Designing a nanobody against an SRPBCC family protein

The target is an SRPBCC family protein from Cellulosimicrobium, possibly a single domain of it: MGGTLFDREVSSTVAVAAPVEQAWRALLIVLGAEADVPGVPVAFGAMAGRLRDAVPGDGLAVRARVGGRAYELSAHLVPRGAQCDLTVDAAPDDVDGAQTDGRWHHHQAYQAMKRLVRALAREVSRVAGDAAGPVAR

The starting nanobody, numbered sequentially along its chain, is: QVQLQESGGGLVQAGGSLRLSCVASGRTFGLYAMVWFRQAPGKERKFVAAIRGGITLYAESVKGRFTISRDNAKNTVHLQMNSLKPEDTAVYYCHSQDRSTGIEYWGKGTQVTVSS

The two are predicted to dock like this:
């Protein structure tokens, strides 16, 4: 529960104008995943990693590195009628967070991760929405 | 560094079929998904289908009629288009993006014309 660790997590939620199945496929496409099974490599922007867990149509987790720091990134889809919401979360690896000596490293990493998480969520929403077209808008 | 070339377009009557191909050459290792777009005259370019490994995504307007597939041995992606409609008339473009540099690659396009 420690309150200080609470501030290290970042999250972005976007509406996705597409059914969950379309959003799930778009998420995998944007991550460059070749399958939805653990161990496959993924990447987005400066993030590179491997799927750690994936539940089709529901969510996934990635063990990733960004700028030399390790992170756990996760994405979850929640149906909302014929559309869905996508939430992307990220948190630093406890080991990496404990290893840094300064708030400058945490602050810069925090801001970079915020930008990355927002960009990933927006890109998945865009790709899914483009695929869904006018009927699902 | 990467070149994409489409082929297989042509004139077909409504209800007919065409098979498009996109051959990728050069250093294709770092590319994201291979994607088909289409553009009708005076319209904006629209997403058609994408493939990466075993993962596919289709525009709703073509789902069930078009099938995207990949032949990794030949660095070729195919778009099988069945039950063609006049509204499928467009120039079809093959597209991808380098994962590390963000550089986008586009083919020159292949014309598909569906007559009613």
């Amino acid at each position: 529960m420690g309150g200080t660790l609470f501030d290290r997590e970042v999250s972005s939620t976007v509406a996705v104008a597409a059914p969950v199945e379309q959003a799930w496929r778009a998420l995998l496409i944007v991550l460059g995943a070749e399958a939805d099974v653990p161990g496959v490599p993924v990447a987005f922007g400066a993030m590179a990693g491997r799927l750690r867990d994936a539940v089709p149509g529901d969510g996934l987790a990635v063990r990733a590195r960004v700028g030399g720091r390790a992170y756990e990134l996760s994405a979850h889809l929640v149906p909302r009628g014929a559309q869905c919401d996508l939430t992307v979360d990220a948190a630093p690896d406890d080991v990496d967070g404990a290893q840094t000596d300064g708030r400058w490293h945490h602050h810069q990493a925090y801001q970079a991760m915020k930008r990355l998480v927002r960009a990933l969520a927006r890109e998945v929403s865009r790709v899914a929405g483009d695929a869904a077209g006018p009927v699902a808008r | 560094q990467v070149q994409l070339q489409e082929s297989g377009g042509g004139l077909v009557q409504a209800g007919g079929s065409l098979r498009l191909s996109c051959v990728a050459s050069g250093r294709t290792f770092g590319l994201y998904a291979m994607v088909w777009f289409r553009q009708a005259p005076g319209k904006e370019r629209k997403f058609v289908a994408a493939i990466r490994g075993g993962i596919t995504l289709y525009a709703e307007s073509v789902k069930g009629r078009f099938t995207i597939s990949r032949d990794n041995a030949k660095n070729t992606v195919h778009l099988q288009m069945n039950s063609l409609k006049p509204e499928d008339t467009a120039v079809y473009y093959c597209h991808s993006q380098d994962r590390s540099t963000g550089i986008e690659y586009w083919g020159k396009g292949t014309q598909v014309t569906v007559s009613s």

All structures and binding outcomes here are computed predictions, not measurements.

The first candidate is G54K, in the binder's CDR2, where Gly54 forms a backbone-to-backbone hydrogen bond with target Glu34. If G54K is tested, it should come out ahead of the starting design. Lys54 makes the same bond and adds no contact, so the contacts do not explain the gain, though a positive charge near Glu34 may help. This design becomes the running best.

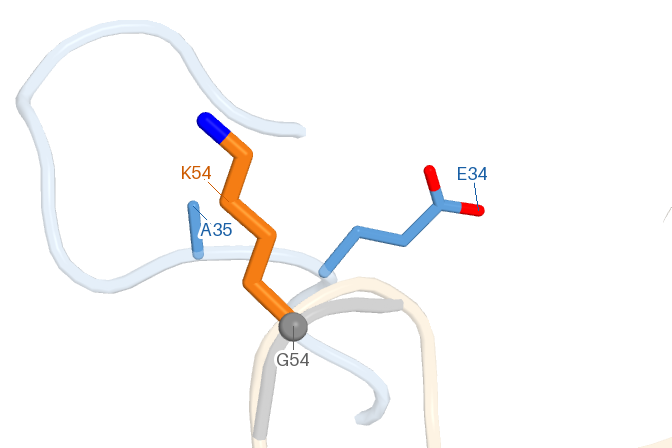
G54K beside target Glu34 and Ala35, with the old side chain in gray, the new one in orange and target residues in blue. Each close-up shows one of several predicted models, with close polar atoms joined by dashes; a bond that most other predictions lack is treated as absent in the text.

L57Y changes a CDR2 leucine that rests against Gln22, Arg25, Ala26 and Ala131, all in target helices. Predicted affinity after L57Y is sharply reduced. No reliable bound structure emerges, and the aromatic ring may be too large for the space between these residues. Leu57 stays.

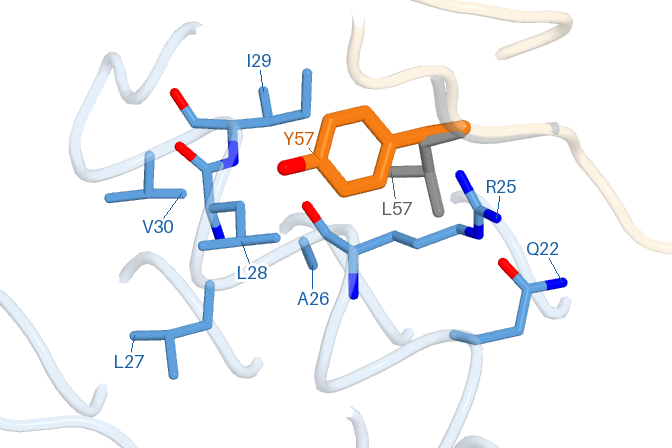
L57Y laid onto the earlier design's pose, with target Gln22 and Arg25 through Val30.

I55S/L57T pairs another edit of Leu57 with one of binder Ile55, which lies against target Leu28, Ile29, Glu34 and Ala35. With these edits, the binder is predicted to end up binding far worse. The model cannot place it with confidence. Small hydroxyl-bearing side chains probably give up too much hydrophobic contact, but neither edit can be singled out, and both are dropped.

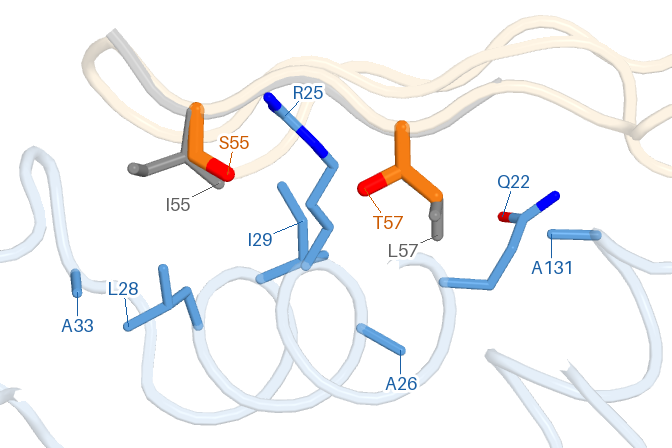
I55S/L57T laid onto the earlier design's pose, with target residues including Arg25, Ile29 and Ala131.

I55F edits Ile55 alone, at the spot where it touches the target's helix and the loop that follows. If tested, it should come out far behind the running best. Its placement on the target is uncertain. Phenylalanine is hydrophobic too, so the likely difficulty is the size and flat shape of its ring. Ile55 is retained.

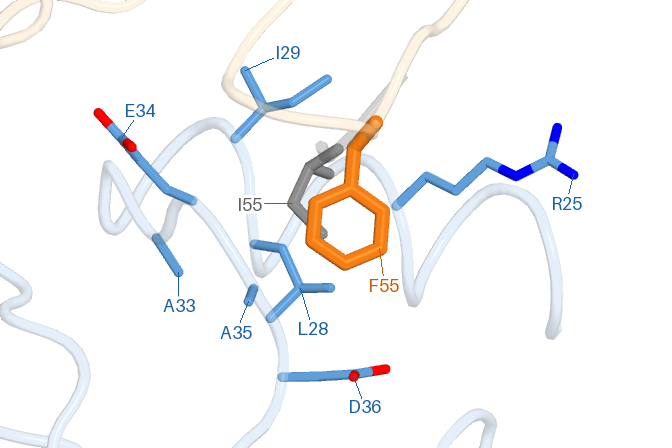
I55F among target residues including Leu28, Ile29, Glu34 and Ala35.

R52S replaces a CDR2 arginine that lies against target Gly32 and Glu34, hydrogen-bonds to the Gly32 backbone and forms a salt bridge with Glu34. Predicted affinity after R52S is improved. Ser52 instead hydrogen-bonds to the backbone of target Ala33, while the binder's own Ala33 loses its packing against target Ile29. A short polar side chain may fit this loop more comfortably, and an exposed salt bridge often contributes little because water competes for both charges. R52S joins G54K in the running best.

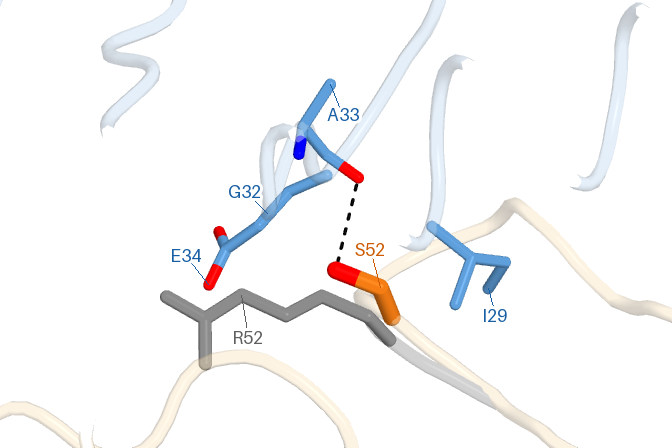
R52S with target Ile29, Gly32, Ala33 and Glu34.

I51V/L57N shortens binder Ile51, which only grazes target Ile29, and puts an amide in place of Leu57 against the target's helices. The binder is expected to end up binding much worse. No dependable complex is found. Burying a polar asparagine is a plausible cause, but the valine's share is unknown. Neither edit is kept.

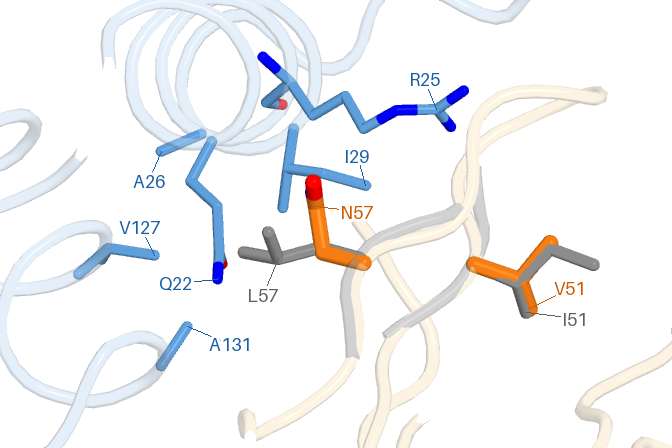
I51V/L57N laid onto the earlier design's pose, with target residues including Ala26, Ile29 and Ala131.

G53P edits a CDR2 glycine that just brushes target Glu34. In a test, it should fall far behind the running best. The model settles on no convincing binding position. Glycine allows backbone angles that other residues resist, and a rigid proline may distort the turn that presents binder Ser52, Lys54 and Ile55. Gly53 stays.

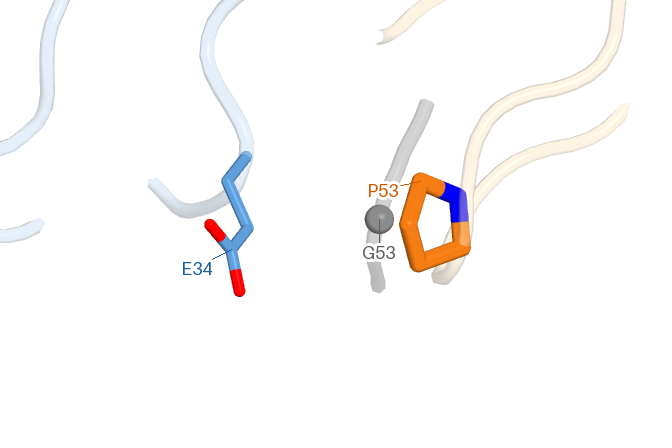
G53P next to target Glu34.

L57Q changes only the leucine that contacts target Gln22, Arg25, Ala26 and Ala131. Computed affinity after L57Q is greatly reduced. The bound arrangement is unreliable. Glutamine is not much larger than leucine, which suggests that this site is a poor home for a polar amide. The edit is discarded.

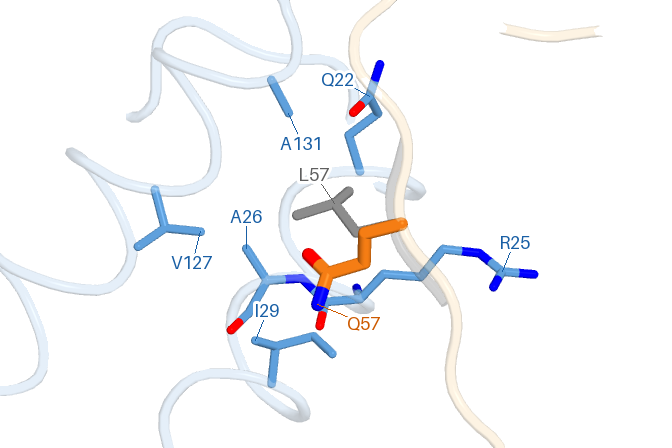
L57Q laid onto the earlier design's pose, with target residues including Gln22, Arg25, Ala26 and Ala131.

L57I swaps the same leucine, in the same helical site, for its isomer. Here the binder is predicted to end up binding far worse. Ile57 touches the same target residues, but neighbouring binder Thr56 loses its side-chain hydrogen bond to target Arg25. Isoleucine branches closer to the backbone and may nudge this segment out of position, although the contacts hardly account for so large a drop. Leu57 remains, apparently for its shape as well as its hydrophobicity.

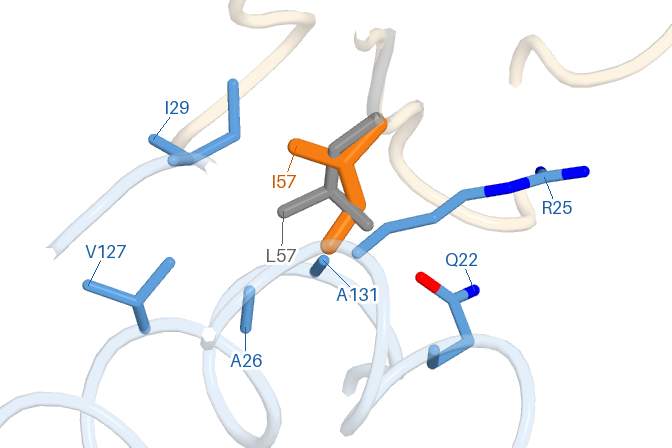
L57I with target residues including Gln22, Arg25, Ala26 and Ala131.

S52G removes the binder side chain that hydrogen-bonds to the backbone of target Ala33. If S52G is tested, it should come out far behind the running best. Gly52 makes only glancing contact with target Ile29 and Ala33. Binder Tyr32 leaves target Ala43 to lie against Ala33 and hydrogen-bond to the Ala33 and Glu34 backbones, and binder Thr56 loses its side-chain bond to target Arg25. The serine's advantage over arginine thus seems to involve its hydroxyl as well as its small size. Ser52 is kept.

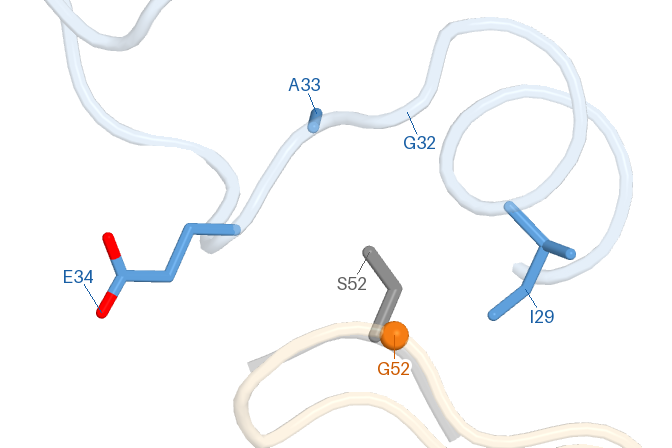
S52G with target Ile29, Gly32, Ala33 and Glu34.

Y32R edits a CDR1 tyrosine that leans on target Gly32 and Ala43. Predicted affinity after Y32R is essentially unchanged. Arg32 hydrogen-bonds to the backbone of target Val30 and rests against Phe44, apparently trading one set of contacts for another of similar worth. The running best keeps Tyr32.

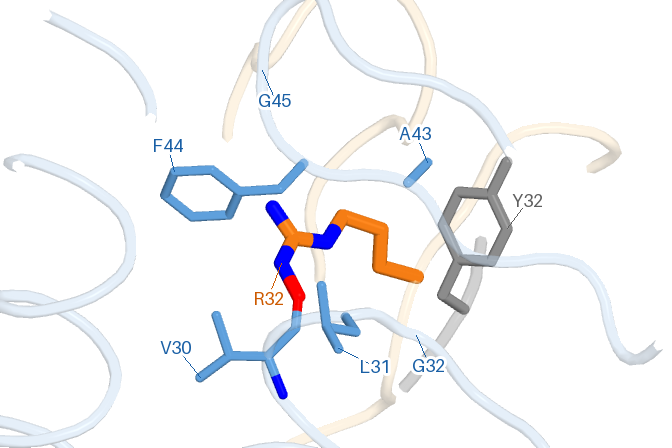
Y32R with target Val30 through Gly32 and Ala43 through Gly45.

G53N returns to the binder glycine that lightly touches target Glu34. The binder is expected to end up binding much worse. No trustworthy complex results. Asparagine can often stand in for glycine in turns, so this result and the proline one suggest that the position needs glycine's flexibility or has no room for a side chain. Gly53 is retained.

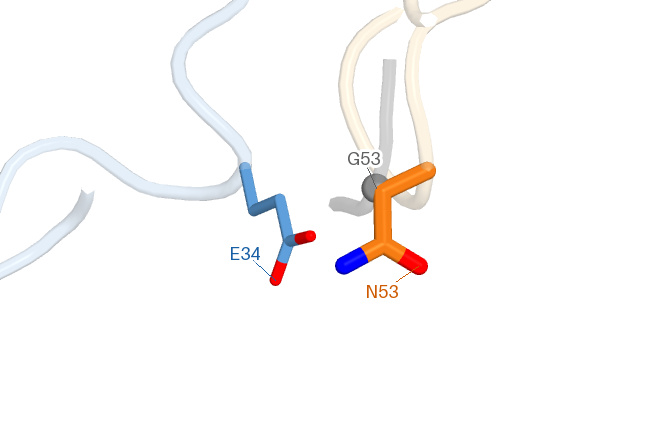
G53N next to target Glu34.

T56G edits a CDR2 threonine that hydrogen-bonds to target Arg25 through both its backbone and its side chain. If tested, it should come out behind the running best. Gly56 preserves only the backbone bond. Losing the hydroxyl and loosening the backbone could both contribute, and Thr56 stays.

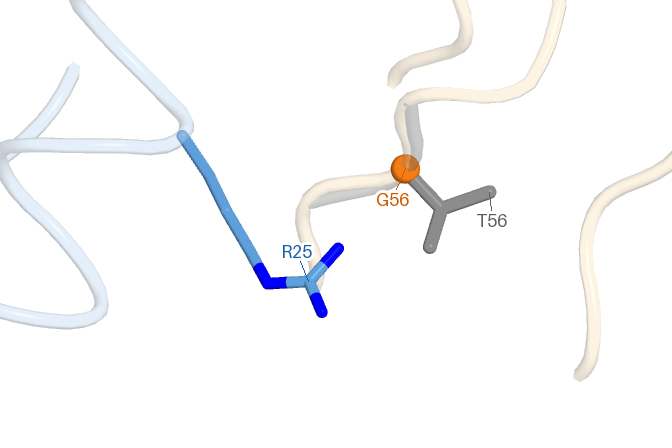
T56G beside target Arg25.

S52E/T56L replaces the binder's hydroxyl-bearing partners for the target's Ala33 backbone and Arg25. Modelled affinity after these edits is sharply reduced. The binder has no well-defined position on the target. Glutamate may be repelled by target Glu34, and leucine has no hydroxyl to offer Arg25, but their effects cannot be separated. Both are dropped.

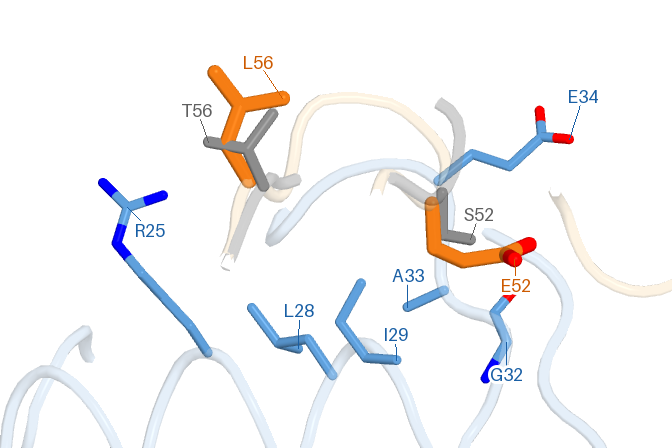
S52E/T56L laid onto the earlier design's pose, with target residues including Arg25, Ala33 and Glu34.

A33P/G102F changes binder Ala33 in CDR1, now barely in contact with target Ile29, and Gly102 in CDR3, which has no consistent target contact. With this pair, the binder is predicted to end up binding better. Pro33 sits against target Ile29 and Gly32, and Phe102 reaches target Phe44 and Gly45, while binder Tyr32 loses its contacts with Gly32 and Ala43. The added nonpolar contact probably outweighs that loss, though neither edit can be credited alone. Both enter the running best.

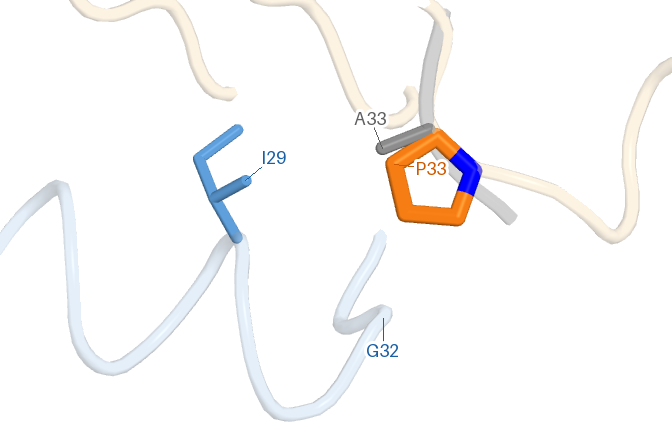
A33P with target Ile29 and Gly32.

The best design overall carries A33P/R52S/G54K/G102F and is predicted to bind far better than the start, with a confidently modelled interface. Its sequence is: QVQLQESGGGLVQAGGSLRLSCVASGRTFGLYPMVWFRQAPGKERKFVAAISGKITLYAESVKGRFTISRDNAKNTVHLQMNSLKPEDTAVYYCHSQDRSTFIEYWGKGTQVTVSS

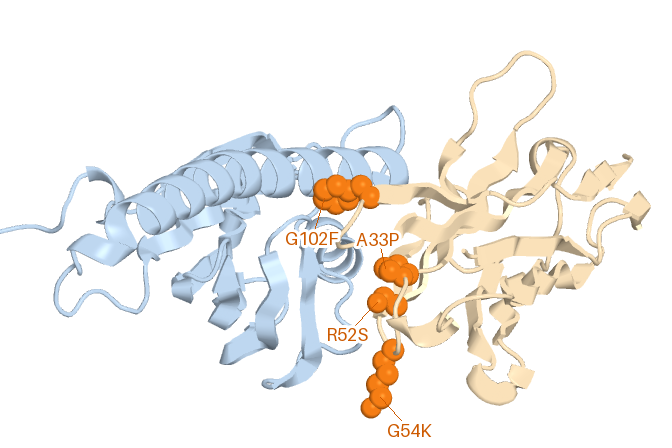
The final complex, with the target in pale blue, the binder in pale orange and side chains that differ from the start as orange spheres.

For this target, the predictions favor an interface built on CDR2, with aliphatic side chains of the right shape: Ile55 against target Leu28, Ile29 and Ala35, and Leu57 against Gln22, Arg25, Ala26 and Ala131. Along the target's loop they favor a small hydrogen-bonding Ser52, a glycine at 53, and Lys54 with its backbone bonded to Glu34. Threonine is preferred to glycine at 56, although only its backbone bond to target Arg25 appears in the final model.

Around this core, the predictions favor Pro33 and Phe102 as a pair, adding nonpolar contact at target Ile29 and Phe44, while binder position 32 accepts tyrosine or arginine. The final model also has binder Tyr58 and Glu60 hydrogen-bonding to target Gln22, Phe47 and Glu60 contacting Ala131, Ala50 touching Ile29, and Arg99 engaging Val30, Ala43 and Gly45, but no candidate probes their importance. The changes to avoid, by these predictions, are aromatic rings at 55 or 57, polar residues or even isoleucine at 57, proline or asparagine at 53, and glycine at 52 or 56.